The starting design was a nanobody modelled against the bacterial tRNA threonylcarbamoyladenosine biosynthesis protein TsaE. It lay across a patch of helices and loops, touching it with all three CDRs and part of its framework.

Target sequence: MKKAVGNTSETEPLKLKSRSPRQTQLLGRQIGKLAQRGDILLFTGNLGTGKTCLIQGIAYGLGVKEHPASPSFVIVREYHGRLPLYHIDFYRLDHVEEIAKLGLEEYLYGNGVCAVEWAEKGLEVLPEKNLLVTLNYVSDSDTERAICLEPRGERYLELVKKLKVSLK

Starting nanobody: EVQLVESGGGLVQTGDSLRLSCAASGSISSFDWTAWFRQAPGKQRELVARVWNDGRLSYADFAKVRFTISRDTAKQTVYLQMSSLRPEDTAVYYCAVNYGNKFYWGQGTQVTVSS

Numbering runs sequentially along each chain, without an antibody scheme. The binder's Trp33, Phe37, Leu47 and Phe103 gathered around the target's Tyr109. Binder residues Asp32, Asn98 and Asn101 hydrogen-bonded to the target's Asn111, while CDR2 met the target's Arg37 and Gly38. All structures were computed, and the effect of each mutation was inferred from a predicted interface rather than measured.

The first mutant, with serine in place of Asp32 in CDR1, was expected to reduce affinity sharply. The aspartate had rested against the target's Asn111 and hydrogen-bonded to it. Serine is shorter and uncharged and may have held that residue less well here, but no reliable complex emerged to confirm this.

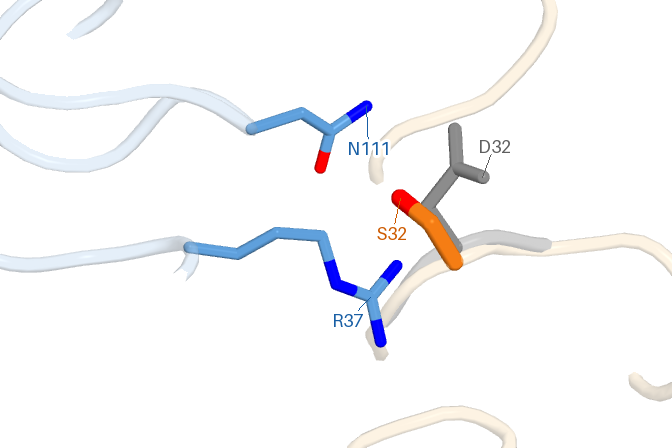
Serine (orange) in place of Asp32 (gray), overlaid on the earlier pose, with target residues Arg37 and Asn111 (blue). Dashes in these pictures mark polar contacts in a single prediction; a bond that most other predictions lack is treated as absent in the text.

Leucine in place of Asn98 in CDR3 was expected to reduce affinity. A hydrogen bond to the target's Asn111 gave way to nonpolar contact with Gly110 and Asn111. Elsewhere, the binder's Lys64 gained a salt bridge to the target's Glu154, while its Arg50 lost a hydrogen bond to the Tyr109 backbone. In this setting the losses apparently outweighed the gains.

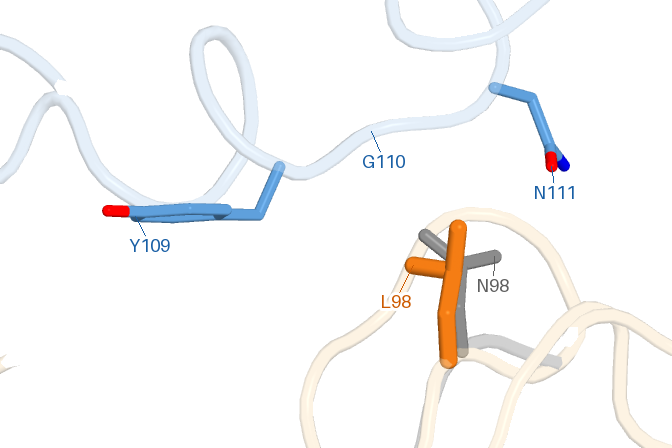
Leucine in place of Asn98, with target residues Tyr109, Gly110 and Asn111.

With histidine in place of Tyr59 in CDR2, affinity was expected to stay about the same. This position bonded to the target's Lys129 through its own backbone, and histidine did likewise. The starting design remained the running best.

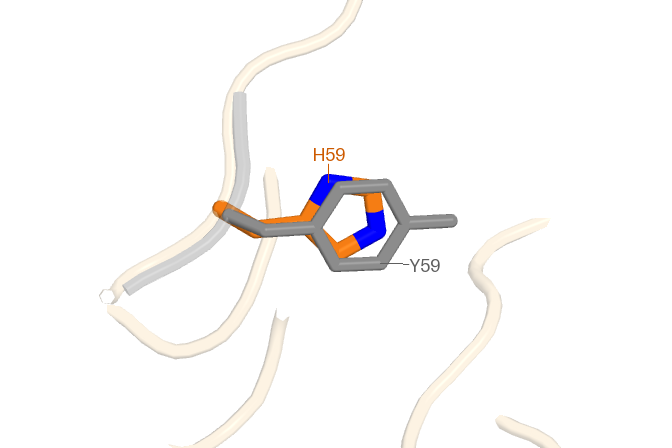
Histidine in place of Tyr59, with no target residue close enough to draw.

A large reduction in affinity was expected from phenylalanine in place of Arg50 in CDR2. The arginine had hydrogen-bonded to the backbone of the target's Tyr109, which a phenyl ring cannot do, and the mutant could not be docked with confidence.

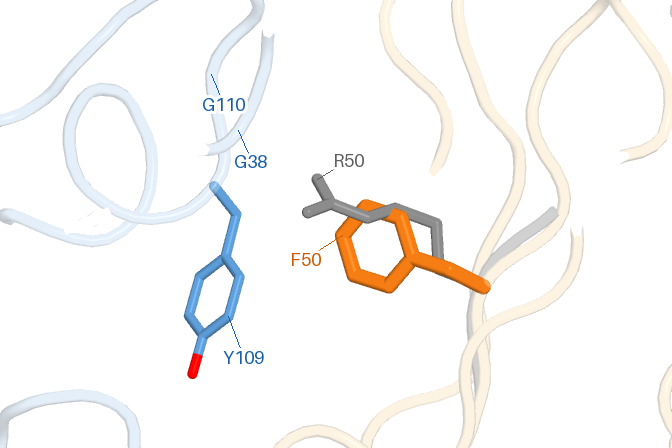
Phenylalanine in place of Arg50, overlaid on the earlier pose, with target residues Gly38, Tyr109 and Gly110.

Lysine in place of Arg50 was also expected to reduce affinity greatly, and its placement was just as uncertain. Since lysine kept the positive charge, the starting design probably depended on arginine's reach or its flat, hydrogen-bonding end group.

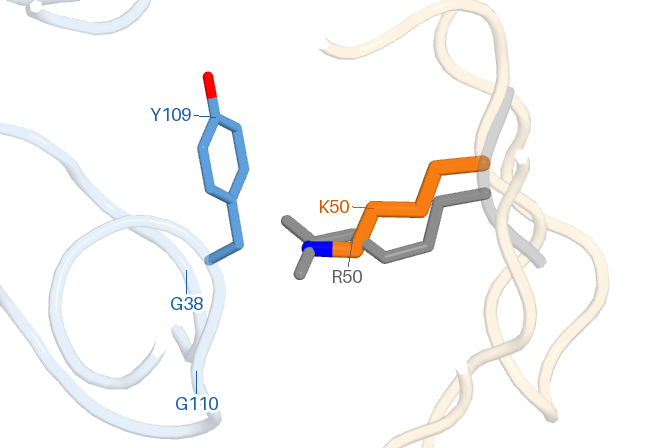
Lysine in place of Arg50, with target residues Gly38, Tyr109 and Gly110.

The next mutant combined asparagine in place of both Asp54 and Arg56, tyrosine in place of Asn98 and tryptophan in place of Phe103. Its affinity was expected to fall steeply. The CDR2 mutations removed a salt bridge partner and a backbone hydrogen-bond donor for the target's Arg37, while the CDR3 mutations added bulk near Tyr109 and Asn111. No dependable structure resulted, and no single mutation could be blamed.

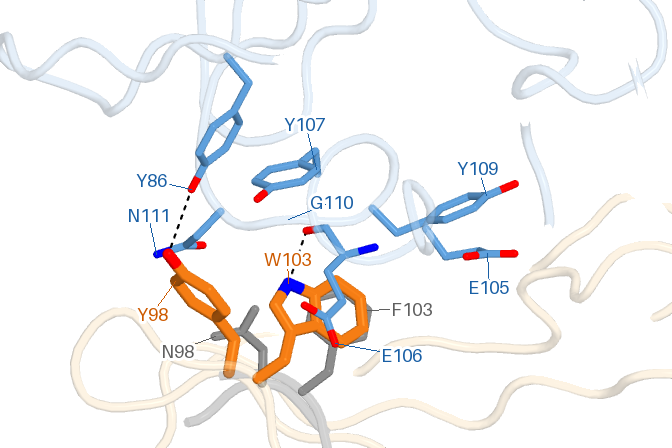
Tryptophan in place of Phe103 and tyrosine in place of Asn98, with target residues including Glu105, Glu106, Tyr109 and Asn111.

Lysine in place of Phe103 in CDR3 was expected to reduce affinity markedly. The ring had lain against the target's Glu105, Glu106 and Tyr109. Although glutamates might seem to invite a positive charge, the mutant found no settled position, suggesting that nonpolar contact mattered more here.

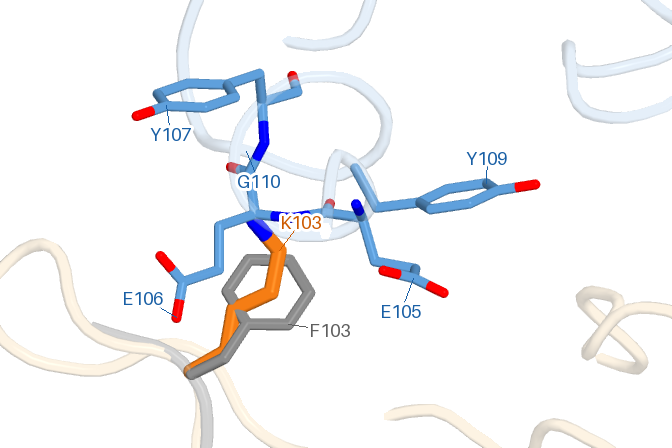
Lysine in place of Phe103, overlaid on the earlier pose, with target residues including Glu105, Glu106 and Tyr109.

Serine in place of Asp32, alanine in place of Asp54, aspartate in place of Tyr59 and tyrosine in place of Phe103 were together expected to reduce affinity severely. The binding mode became uncertain. Alanine could not keep the salt bridge to the target's Arg37, but the serine had already been damaging alone, so the other mutations could not be judged.

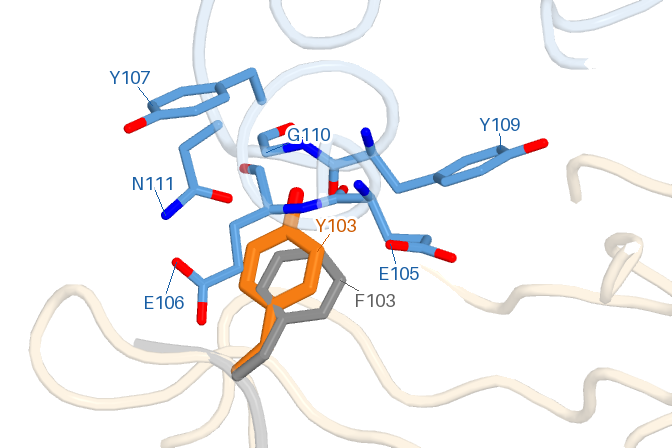
Tyrosine in place of Phe103, overlaid on the earlier pose, with target residues including Glu105, Glu106 and Tyr109.

Arginine in place of Tyr59 left the expected affinity essentially unchanged and was not retained. The backbone bond to the target's Lys129 faded to a glancing contact, suggesting that it had contributed little.

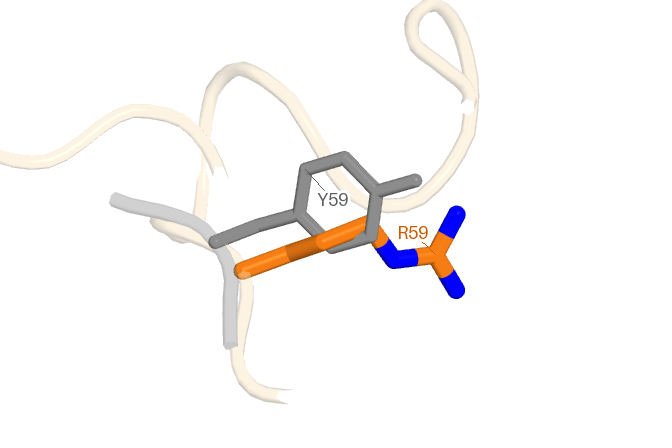
Arginine in place of Tyr59, with no target residue close enough to draw.

A mutant carrying serine in place of Asp32, aspartate in place of Asn53, histidine in place of Tyr59 and leucine in place of Asn98 was expected to enhance affinity, and became the running best. At binder position 53, a hydrogen bond to the target's Arg37 became a salt bridge. Ser32 hydrogen-bonded to the target's Asn111, Leu98 lay against Gly110 and Asn111, and His59 only grazed Lys129. The serine and leucine had each been unfavorable alone, so their effects evidently depended on the surrounding sequence.

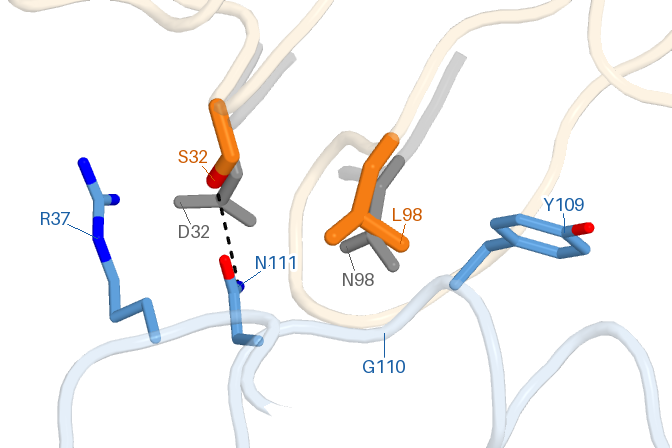
Leucine in place of Asn98 and serine in place of Asp32, with target residues Arg37, Tyr109, Gly110 and Asn111.

On this new background, tyrosine in place of Phe103 was expected to reduce affinity greatly. Only a hydroxyl was added, yet the complex could no longer be modelled reliably. The longer, more polar side chain may have been a poor match beside the target's Glu105 and Glu106.

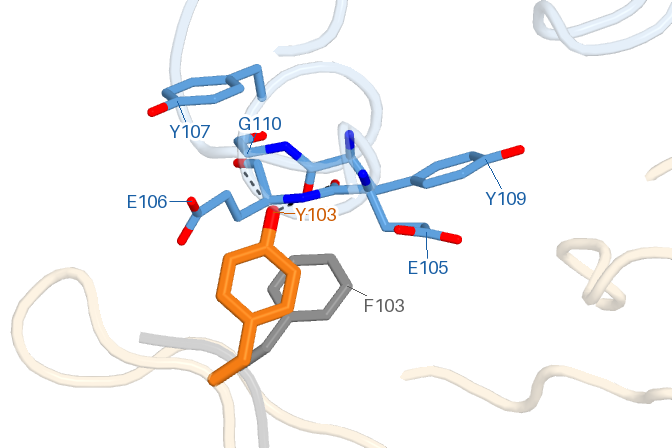
Tyrosine in place of Phe103, with target residues including Glu105, Glu106 and Tyr109.

Restoring asparagine in place of Asp53 brought a large expected reduction in affinity. The two side chains are similar in size, but only aspartate can form a salt bridge with the target's Arg37, and without it the docking was uncertain. This reversal isolated Asp53 as necessary to the running best, probably through its charge.

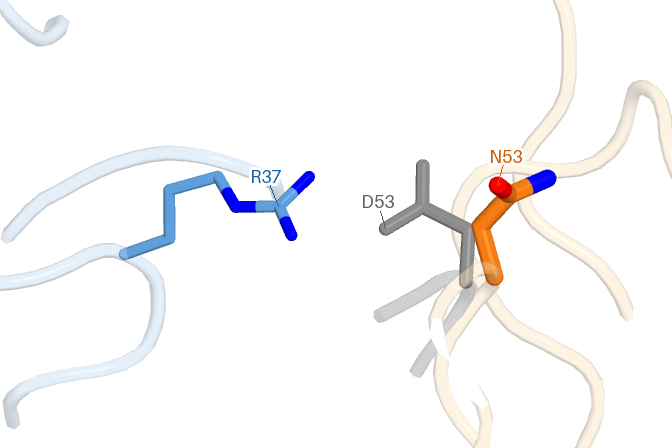
Asparagine in place of Asp53, overlaid on the earlier pose, with target residue Arg37.

For phenylalanine in place of Trp52 in CDR2, affinity was expected to drop sharply. Tryptophan had covered the target's Arg37 and Gly38, where glycine's lack of a side chain lets a broad ring approach the backbone. The smaller ring may have covered too little, though it yielded no trustworthy structure to inspect.

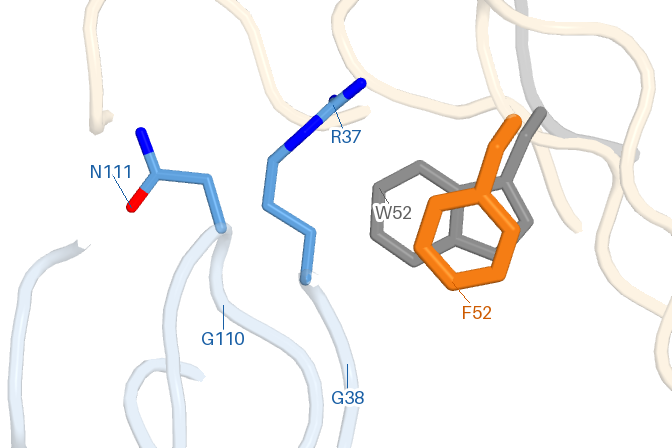
Phenylalanine in place of Trp52, with target residues Arg37, Gly38, Gly110 and Asn111.

Aspartate in place of Ser58 in CDR2 was expected to enhance affinity and was carried into the running best. Neither residue made lasting contact with the target, so the contacts did not explain the gain.

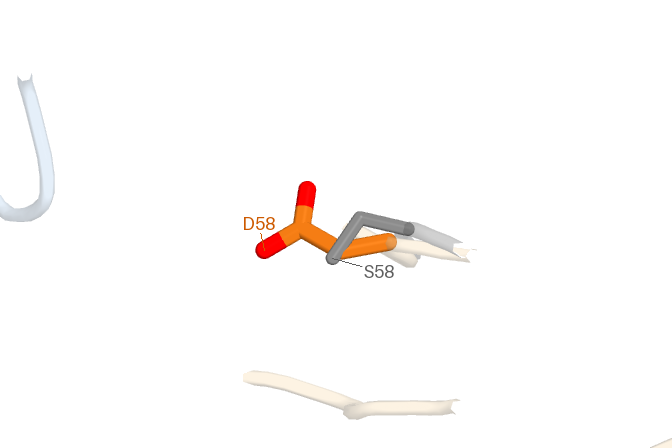
Aspartate in place of Ser58, with no target residue close enough to draw.

Enhanced affinity was also expected from leucine in place of Phe103, which joined the running best. Leucine kept the contacts with the target's Glu105 and Glu106 and added a hydrogen bond from its own backbone to Glu106, although the binder's Leu47 lost touch with Tyr109. A smaller nonpolar side chain may have let CDR3 settle closer to the helix.

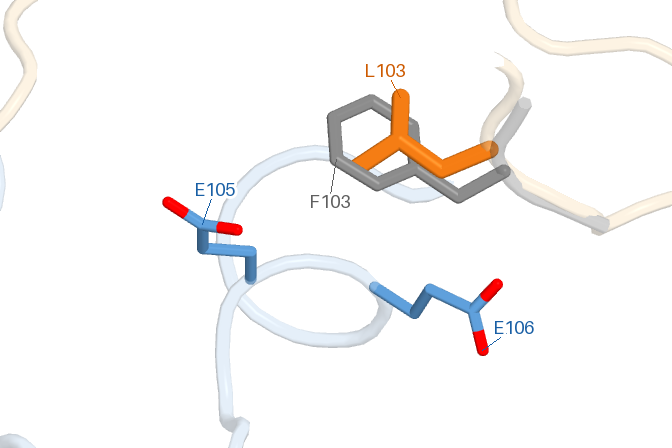
Leucine in place of Phe103, with target residues Glu105 and Glu106.

Leucine in place of Trp33, glutamate in place of Asp53, phenylalanine in place of His59 and tyrosine in place of Leu103 were jointly expected to reduce affinity greatly. Trp33 had lain against the target's Tyr109 and bonded to its backbone, whereas Leu33 touched only Gly110. Glu53 kept the salt bridge to Arg37, and Phe59 regained the backbone bond to Lys129. Tyr103 lost the bond to Glu106 but reached Tyr109, as did the binder's Leu47 and Arg50. Meanwhile, the binder's Asn101 released Asn111, and its Arg56 came near the like-charged Arg37. The new contacts evidently did not compensate, although the cost could not be assigned to one mutation.

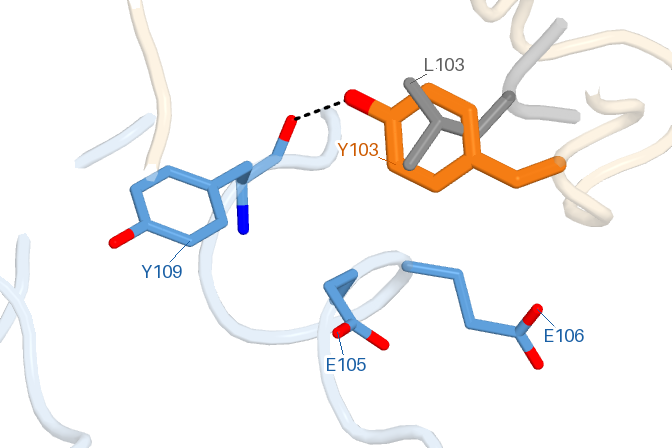
Tyrosine in place of Leu103, with target residues Glu105, Glu106 and Tyr109.

Another mutant had threonine in place of Ser32, asparagine in place of Arg50, tyrosine in place of Asp53 and arginine in place of Asn101. Its expected affinity was far lower, and its position was unresolved. Arg50 by then only brushed the target's Tyr109, so likelier causes were the loss of charge opposite Arg37 and the altered partners of Asn111, though these could not be separated.

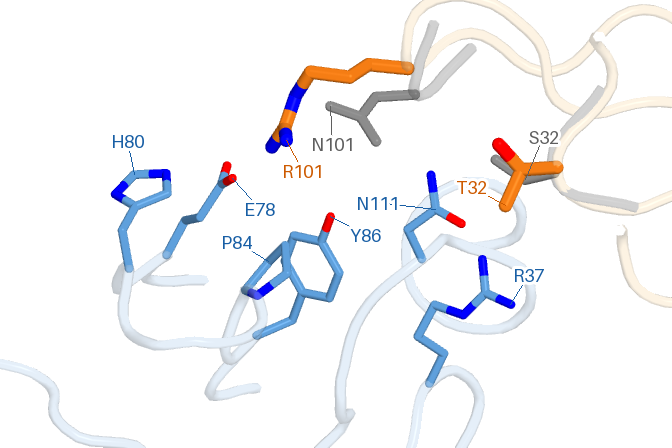
Arginine in place of Asn101 and threonine in place of Ser32, overlaid on the earlier pose, with target residues including Arg37 and Asn111.

Glutamine in place of Arg56 in CDR2 was expected to reduce affinity. The arginine had hydrogen-bonded to the target's Gln36 and the backbone of Arg37, despite lying near the like-charged Arg155. The shorter glutamine made no persistent contact, suggesting that those bonds were worth more than any relief from repulsion.

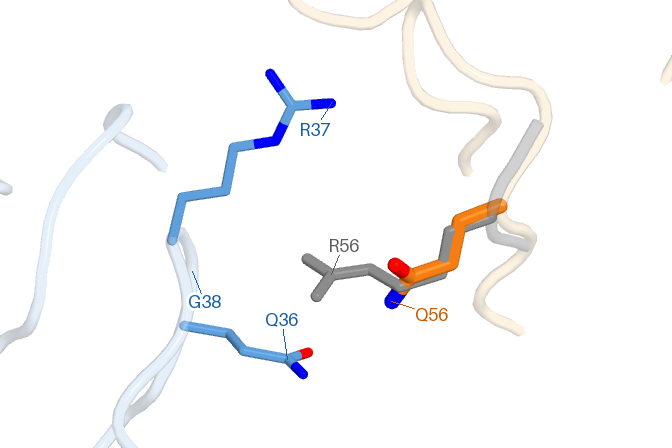
Glutamine in place of Arg56, with target residues Gln36, Arg37 and Gly38.

The best design overall differed from the start by Ser32, Asp53, Asp58, His59, Leu98 and Leu103. Its interface was modelled with confidence, and its expected affinity was greatly enhanced.

Final nanobody: EVQLVESGGGLVQTGDSLRLSCAASGSISSFSWTAWFRQAPGKQRELVARVWDDGRLDHADFAKVRFTISRDTAKQTVYLQMSSLRPEDTAVYYCAVLYGNKLYWGQGTQVTVSS

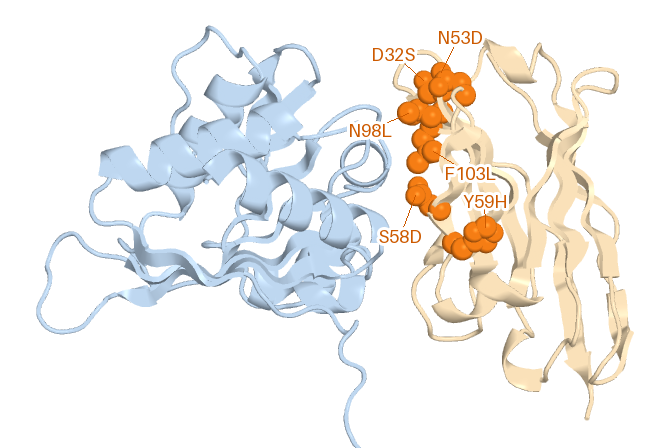
The final complex, with the target in pale blue, the binder in pale orange and the mutated side chains as orange spheres.

Taken together, the predictions favored a binder that met the target's Arg37 loop with negative charge at positions 53 and 54, tryptophan at 52 and arginine at 56. Around the target's Tyr109 to Asn111, the preferred design kept Trp33 and Asn101, and accommodated Ser32 and Leu98 in the company of Asp53. Against the target's Glu105 and Glu106, a compact nonpolar leucine at binder position 103 fared best. Position 59 tolerated different side chains, and aspartate at 58 helped for reasons that remained unclear. The framework supplied salt bridges from Arg45, Asp61 and Lys64 to the target's Glu105, Lys129 and Glu154, respectively, but these were never tested by mutation. The predictions argued against neutralizing Asp53, shrinking Trp52 or Arg56, placing lysine or tyrosine at 103 and, at least in the starting design, replacing Arg50.